Side-chain replacements in a minibinder against a SUF system Fe-S cluster assembly protein

The target is a SUF system Fe-S cluster assembly protein from the Bacteroidota/Chlorobiota group: MKTDSELQEIGEKIIGRICQIYDPEIPVNIYELGLIYDIQVSDECDVKIKMTLTSPNCPVAETLPIDVEEKVKEIEEVRNVNVDITFDPPWDKNMMSEEAKLELGML

The starting design is a helical minibinder of 86 residues: SNKFHNIQKRIFRRIMLRYRLKKLIKKLRRLLKKPSKKNSRLFLLYYKLFKRYLKELKDADAEEDKEFIRDVEEQLEEVFEEFLAQ

In silico complex, binder last:
């Protein structure tokens, strides 16, 4: 069973990689955009990511989950990565972080 | 499993708070380098957001965060004093 410290260490690497991925239209990384709903790490270092898209017809619907999977797989400790796309709840612009909203002039 | 998942959620939330706090310090410093009425308003908005995230991180009361919190509090004090000196 992973300790809190061990989970924190690998979690920082996971979030760091996810934060390198940007939406092609909105200049905000996908984590600050609010697309990542959940991240789970097993004792075997399998990573499950639950995420969404800005719409069901998003032009990057096929590539974005692959980008996430590939970026997280770059982490040496990580074994398998599974990315599940969901629209429950559907994404809404208010899911962006307050920092992202401020950067975009929405506050 | 549900209890384990909730523990992970708290840890990942803390990780994101630390990430955001680091980015906000850099943003605050950048705003100080180009003083203007606009940038002073933005500084105060980002400063307020920083204080809110910092409070949430401190309320989590994790041993792993104590050195980080001390460091960012020191950095926040430095940038705020510089802001007031403008």
């Amino acid at each position: 069973m992973k300790t809190d410290s061990e989970l924190q260490e690998i979690g920082e690497k996971i979030i760091g990689r996810i934060c390198q991925i940007y939406d092609p239209e909105i200049p905000v990384n996908i984590y600050e955009l609010g697309l990542i709903y959940d991240i789970q790490v097993s004792d075997e270092c399998d990573v499950k990511i639950k995420m969404t898209l800005t719409s069901p017809n998003c032009p990057v619907a096929e590539t974005l989950p692959i980008d996430v999977e590939e970026k997280v797989k770059e982490i040496e400790e990580v074994r398998n990565v599974n990315v599940d796309i969901t629209f429950d709840p559907p994404w809404d612009k208010n899911m962006m972080s307050e920092e992202a909203k401020l950067e975009l002039g929405m506050l | 499993s549900n209890k384990f998942h909730n523990i992970q959620k708290r840890i990942f939330r803390r990780i994101m708070l630390r990430y955001r706090l680091k980015k906000l310090i850099k943003k605050l410093r950048r705003l100080l380098k180009k003083p203007s009425k606009k940038n002073s308003r933005l500084f105060l908005l980002y400063y307020k957001l920083f204080k809110r995230y910092l409070k949430e991180l401190k309320d989590a009361d994790a041993e792993e965060d104590k050195e980080f919190i001390r460091d960012v509090e020191e950095q926040l004090e430095e940038v705020f004093e510089e802001f007031l000196a403008q």

The binder's first helix lies across a hydrophobic patch that includes target Leu7, Ile15, Ile39 and Val41, then continues past target Cys19, Tyr31 and Glu32. Its second helix meets an acidic target helix carrying Glu98, Glu99, Leu102 and Glu103.

All structures and changes in binding described here come from computation, not measurement. Each variant is made from and compared with the reference, the best design so far, which is initially the starting design. Replacements always refer to the binder.

Y46W, in the second helix, leaves predicted binding essentially unchanged. Tyrosine rests on target Leu102 and hydrogen-bonds to Glu103, whereas tryptophan spreads over both and Glu99 without that bond. The broader contact may offset the loss. The reference keeps Tyr46.

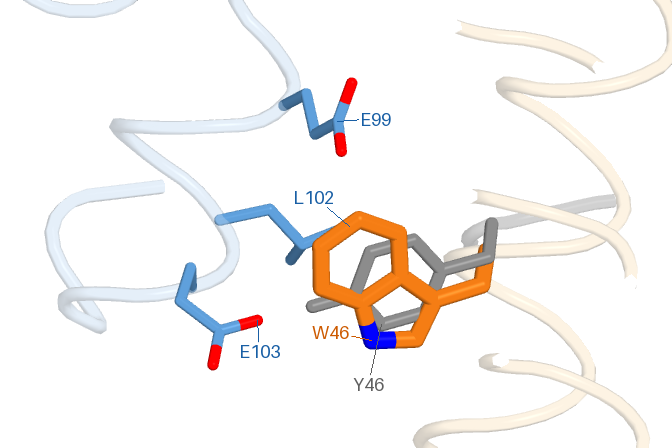
Y46W beside target Glu99, Leu102 and Glu103, with the old side chain gray, the new one orange and target residues blue. The close-ups each come from a single predicted structure, whose polar contacts are dashed; the discussion ignores those that don't recur across predictions.

With Q8F, in the first helix, predicted binding is weaker. Glutamine touches target Leu7 and Val41 and hydrogen-bonds to the Val41 backbone. Phenylalanine cannot form that bond and lies instead along target Ile36 to Ile39. Binder His5 also loses its bond to target Asp38, suggesting that the glutamine positions this end of the helix.

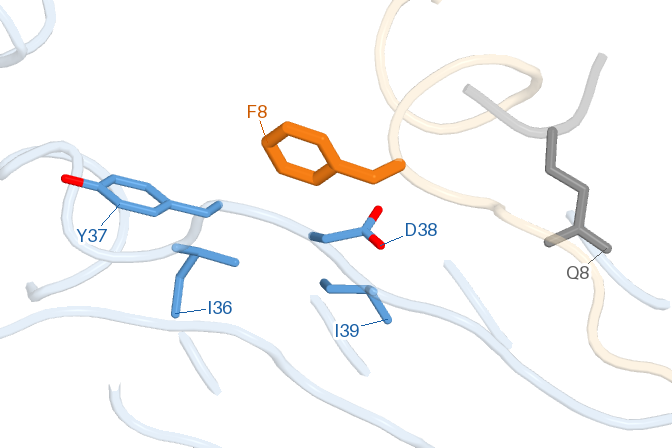
Q8F near target Ile36, Tyr37, Asp38 and Ile39, with the old binder overlaid on the new pose.

Y19G greatly reduces predicted binding. The tyrosine lies against target Cys19, and with glycine the binder cannot be placed reliably. Glycine probably costs both contact surface and helix stability.

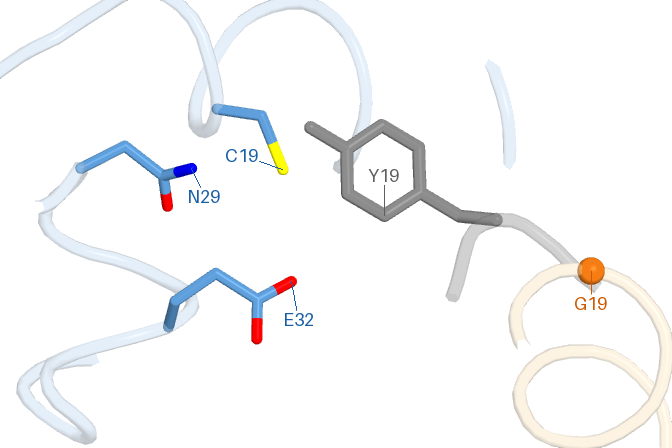
Y19G with target Cys19, Asn29 and Glu32.

R20Y underperforms badly in silico. Arginine leans on target Glu32 and forms a salt bridge with it, which neutral tyrosine cannot do. No dependable pose emerges, so the lost charge is only a likely explanation.

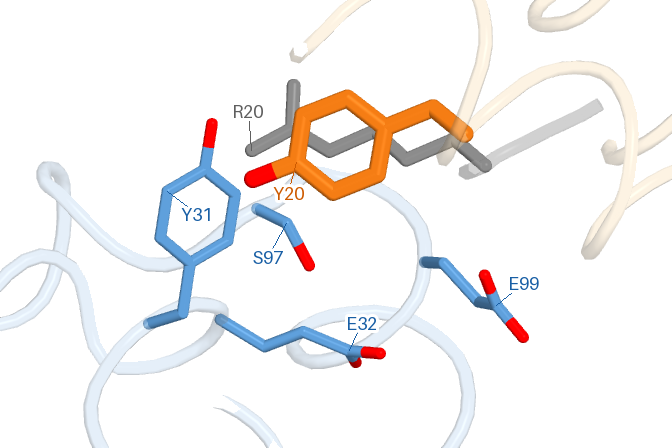
R20Y among target Tyr31, Glu32, Ser97 and Glu99.

I11V makes predicted binding much weaker. Isoleucine fits against target Asp4, Leu7 and Gln8, while the valine variant has no well-defined placement. Valine is just one carbon smaller, so this spot may require a close fit.

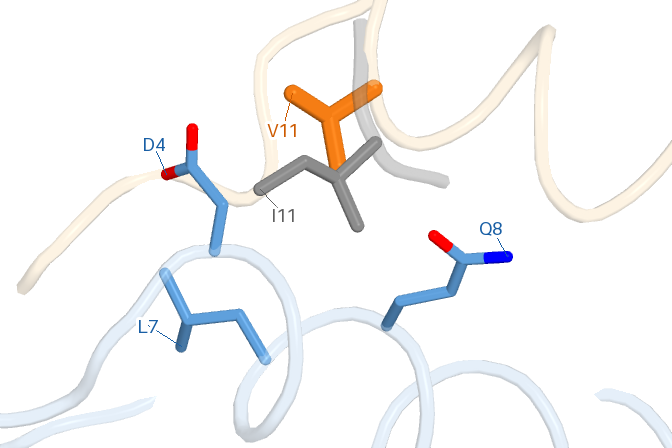
I11V beside target Asp4, Leu7 and Gln8.

When F12M, Y19I and R20S are combined, the modelled interface deteriorates. Methionine keeps the phenylalanine's contacts with target Ile15 and Ile39 but exchanges Gly11 and Val41 for Tyr31. Binder Ile19 misses target Cys19, and Ser20 gives up the bridge to target Glu32, although binder Lys23 supplies another. The cost cannot be assigned to one replacement.

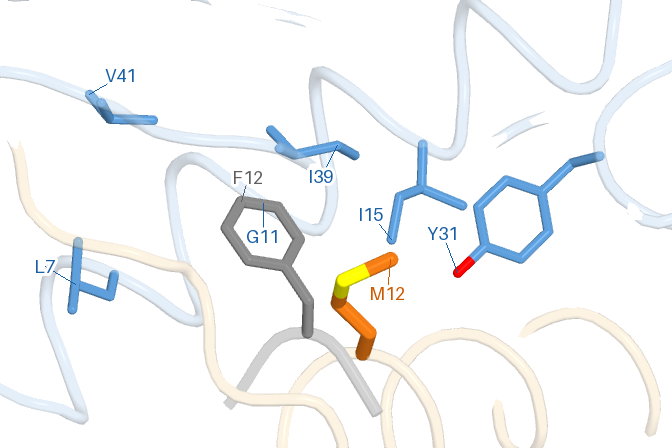
F12M among target Leu7, Gly11, Ile15, Tyr31, Ile39 and Val41.

Y19V, L24K and L45W together sharply reduce predicted binding. The original side chains touch target Cys19, Glu99 and Leu102, respectively. The new complex is too uncertain to show which disturbance matters.

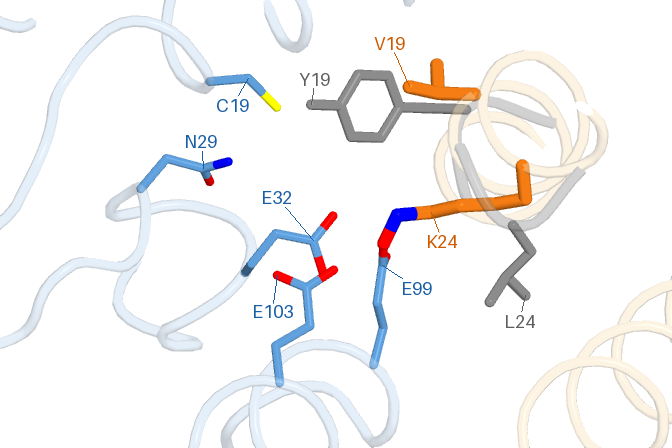
L24K and Y19V with target Cys19, Asn29, Glu32, Glu99 and Glu103.

The variant carrying K23R, L45Q and Y46W outperforms the reference in silico and takes its place. Where Lys23 only grazes target Glu99, arginine forms a salt bridge. Binder Gln45 preserves the contact with target Leu102, and Trp46 again covers target Glu99, Leu102 and Glu103. Since Y46W alone is neutral, the bridge is a plausible contributor, but its effect is not isolated.

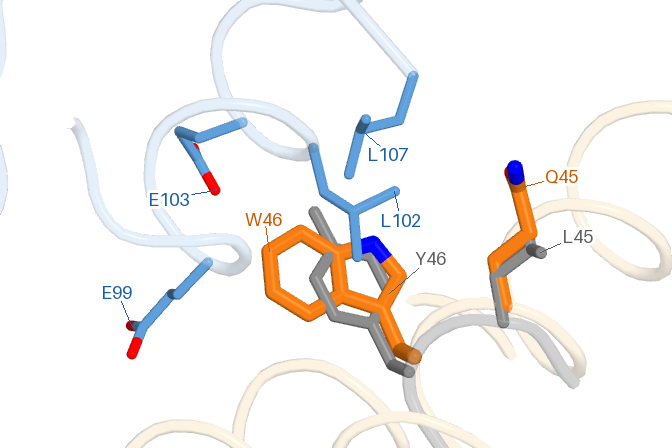
Y46W and L45Q with target Glu99, Leu102, Glu103 and Leu107.

Q45W leaves predicted binding far weaker. Glutamine, like leucine before it, sits against target Leu102, but tryptophan yields no trustworthy pose. The indole may be too bulky here, consistent with the earlier combination containing L45W.

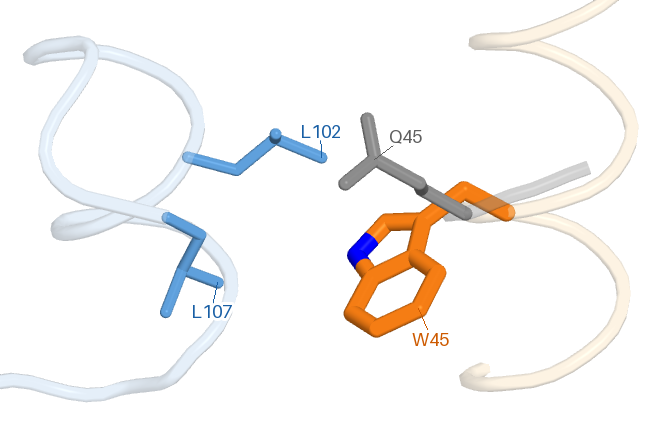
Q45W beside target Leu102 and Leu107.

Under K9H, predicted binding is reduced. Lysine merely brushes target Asp38, and histidine makes no lasting contact. These contacts explain little, though losing a positive charge near an acidic surface may matter.

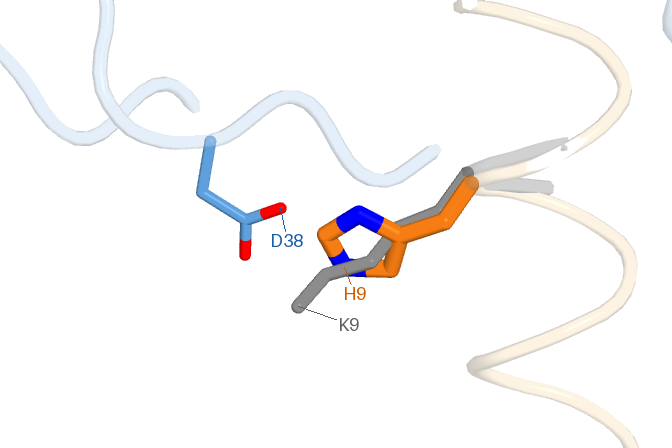
K9H near target Asp38.

Y19R improves the modelled interface and is carried forward. Arginine keeps the tyrosine's contact with target Cys19. Elsewhere, binder Arg23 gains a salt bridge to target Glu32, and binder Tyr53 a hydrogen bond to the backbone of target Glu99. A long side chain seems to provide reach that glycine, valine and isoleucine lack, and the positive charge may suit the acidic surroundings.

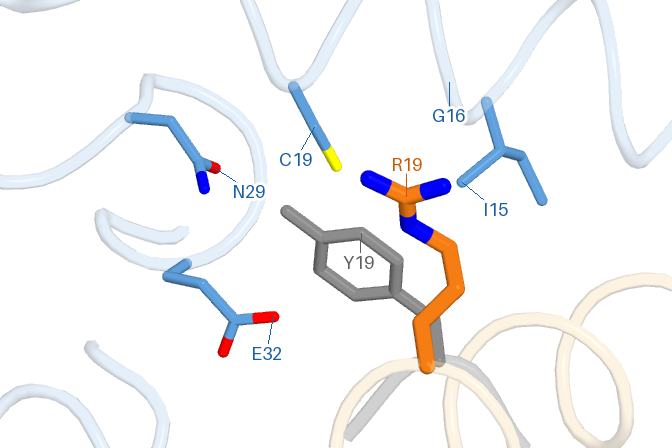
Y19R among target Ile15, Gly16, Cys19, Asn29 and Glu32.

E64G, in the third helix, makes no appreciable difference to predicted binding. Glutamate only skims target Gln8, so glycine has little contact to lose. The reference retains Glu64.

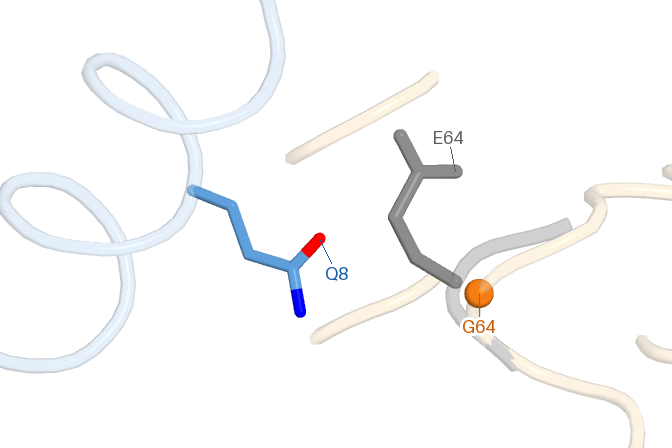
E64G near target Gln8.

With I15S, the modelled interface deteriorates severely. The binder's isoleucine nestles among target Gln8, Gly11, Glu12 and Ile15, whereas serine reaches only Glu12. The binder shifts, and its His5 leaves target Asp38 and Gln40. Hydrophobic bulk is apparently needed to fill the space over target Gly11.

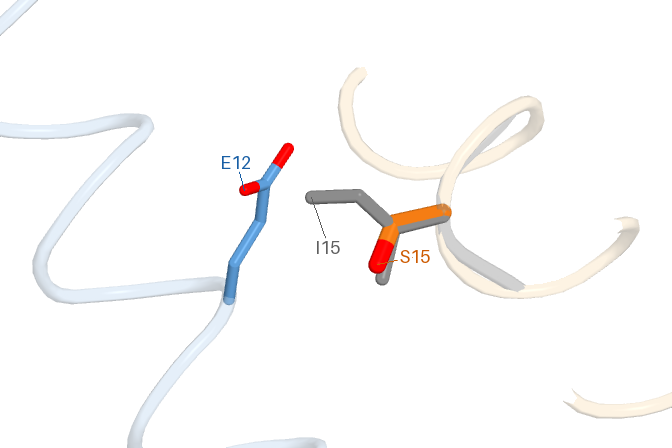
I15S beside target Glu12, with the old binder overlaid on the new pose.

F4W, I11K and R52M jointly give much weaker predicted binding. Binder Lys11 loses the isoleucine's packing, and Met52 loses the salt bridge to target Glu98. In a shifted pose, position 4 moves from target Leu7 to a surface between Gln40 and Lys48. New backbone hydrogen bonds to target Val41 and Asp43 evidently do not compensate.

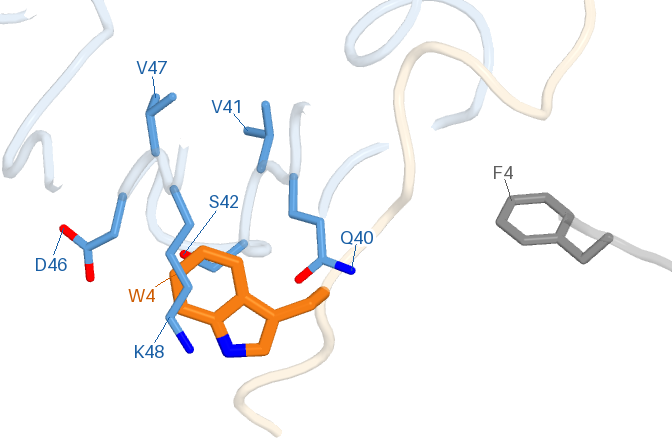
F4W with target Gln40, Val41, Ser42, Asp46, Val47 and Lys48, the old binder overlaid on the new pose.

A variant with H5D, F12L and L24N underperforms by a wide margin in silico. Aspartate loses the histidine's contacts with target Asp38 and Gln40 and may be repelled by Asp38. Leucine keeps target Ile15 and Ile39 but misses Gly11 and Val41, and asparagine scarcely reaches target Glu99. Any of these could contribute.

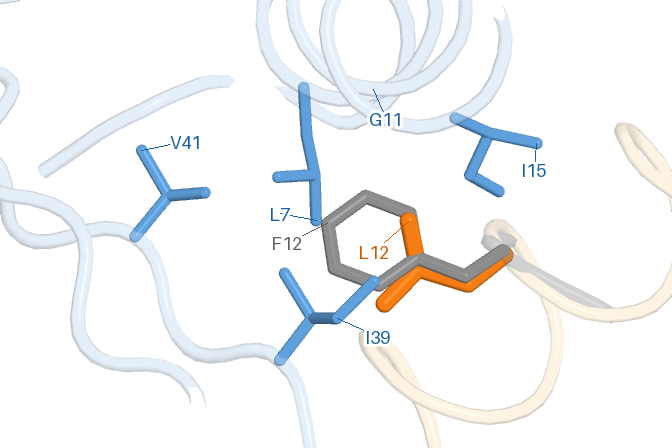
F12L among target Leu7, Gly11, Ile15, Ile39 and Val41.

Combining R20K, Q45I and L49A greatly reduces predicted binding. Lysine bridges to target Glu32 and Glu99 without the arginine's packing against Glu32, and isoleucine still meets target Leu102. Alanine surrenders most of the leucine's contact with target Glu98 and Glu99, while binder Tyr53 loses its hydrogen bond. Conserving charge appears insufficient when packing is lost.

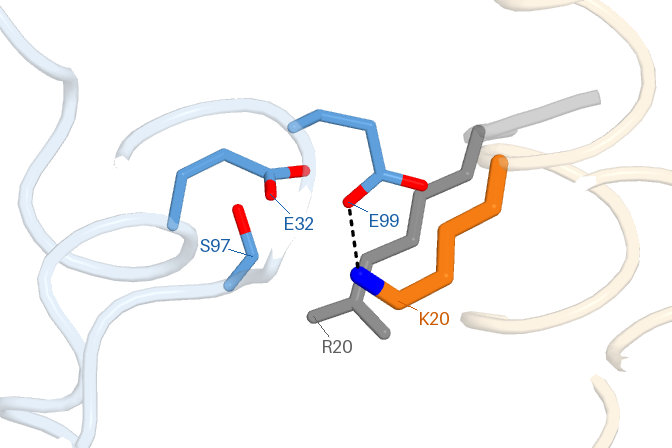
R20K beside target Glu32, Ser97 and Glu99.

Q8S makes the modelled interface far poorer. Serine is polar but presumably too short to reach target Leu7 and Val41 as glutamine does. Binder Phe4 also leaves target Leu7 and, as with Q8F, binder His5 loses its bond to target Asp38.

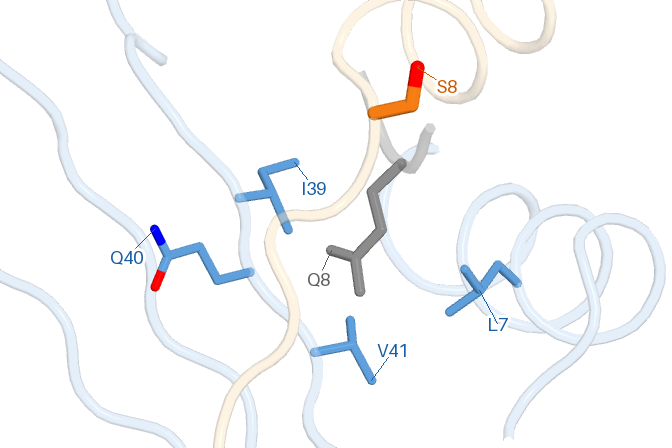
Q8S with target Leu7, Ile39, Gln40 and Val41.

With M16A, predicted binding is stronger, and the variant becomes the reference. Methionine touches target Cys19 and Tyr31, alanine only Tyr31. However, binder Arg23 now lies against target Glu32, and binder Tyr53 adds a hydrogen bond to the backbone of target Glu98. The small, helix-favoring residue may let the surfaces settle closer.

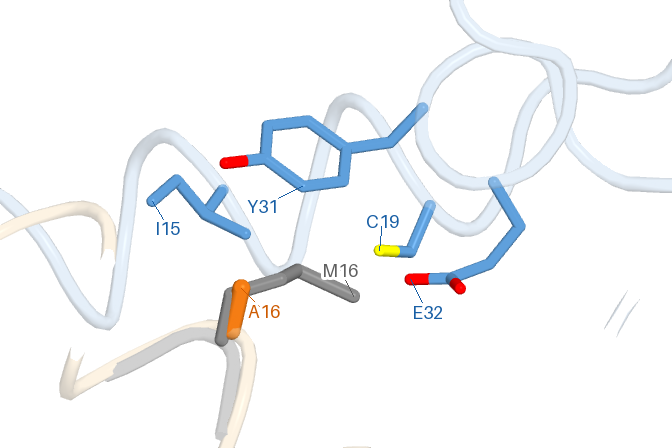
M16A among target Ile15, Cys19, Tyr31 and Glu32.

R20K, L24Q and D65N together weaken predicted binding greatly. Lysine again bridges to target Glu32 and Glu99, but binder Arg23 loses its hold on Glu32. Glutamine drops the leucine's contact with target Glu99, and asparagine loses a marginal one with target Gln8, which also loses its bond to binder Arg14. Both R20K combinations fare poorly, though neither isolates that replacement.

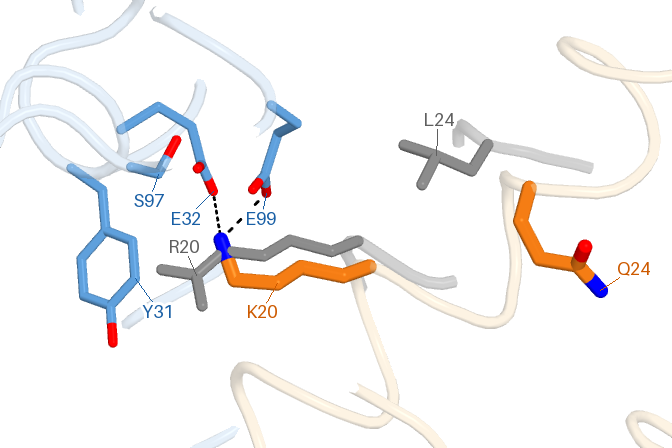
R20K and L24Q with target Tyr31, Glu32, Ser97 and Glu99.

The best design carries M16A, Y19R, K23R, L45Q and Y46W, and far outperforms the starting design in silico: SNKFHNIQKRIFRRIALRRRLKRLIKKLRRLLKKPSKKNSRLFLQWYKLFKRYLKELKDADAEEDKEFIRDVEEQLEEVFEEFLAQ

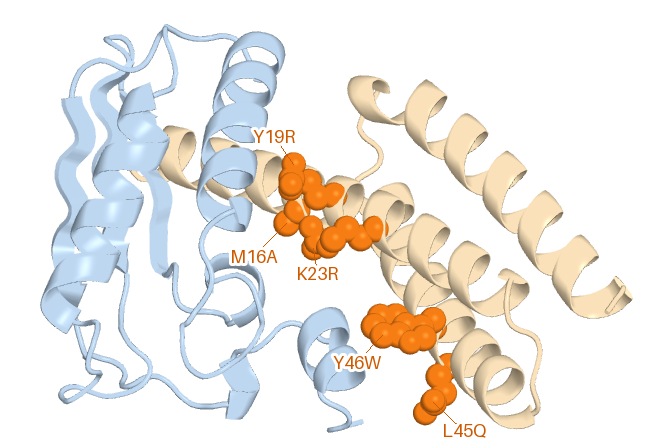
The final complex, with the target pale blue, the binder pale orange and side chains that differ from the start as orange spheres.

Against this target, the predictions favor a first helix with closely fitting hydrophobic side chains, notably Ile11 and Ile15, and probably Phe12, which is replaced only in combinations. Binder Gln8 offers the length and polarity to bond with the target's Val41 backbone, and appears to support the neighboring His5 contact.

Farther along the binder, they favor a small residue at position 16 and arginine at 19 and 20, facing target Cys19 and Glu32. Evidence from combinations also supports Arg23 and Arg52 for salt bridges to the target's glutamates, and Leu24 and Leu49 for packing against them. Position 46 accepts tyrosine or tryptophan.

The predictions disfavor smaller side chains at binder positions 11 and 15, serine or phenylalanine at 8, histidine at 9, short residues at 19, loss of arginine at 20 and tryptophan at 45. Overall, they favor snug hydrophobic packing at one end of the site and long, positively charged side chains at the acidic end.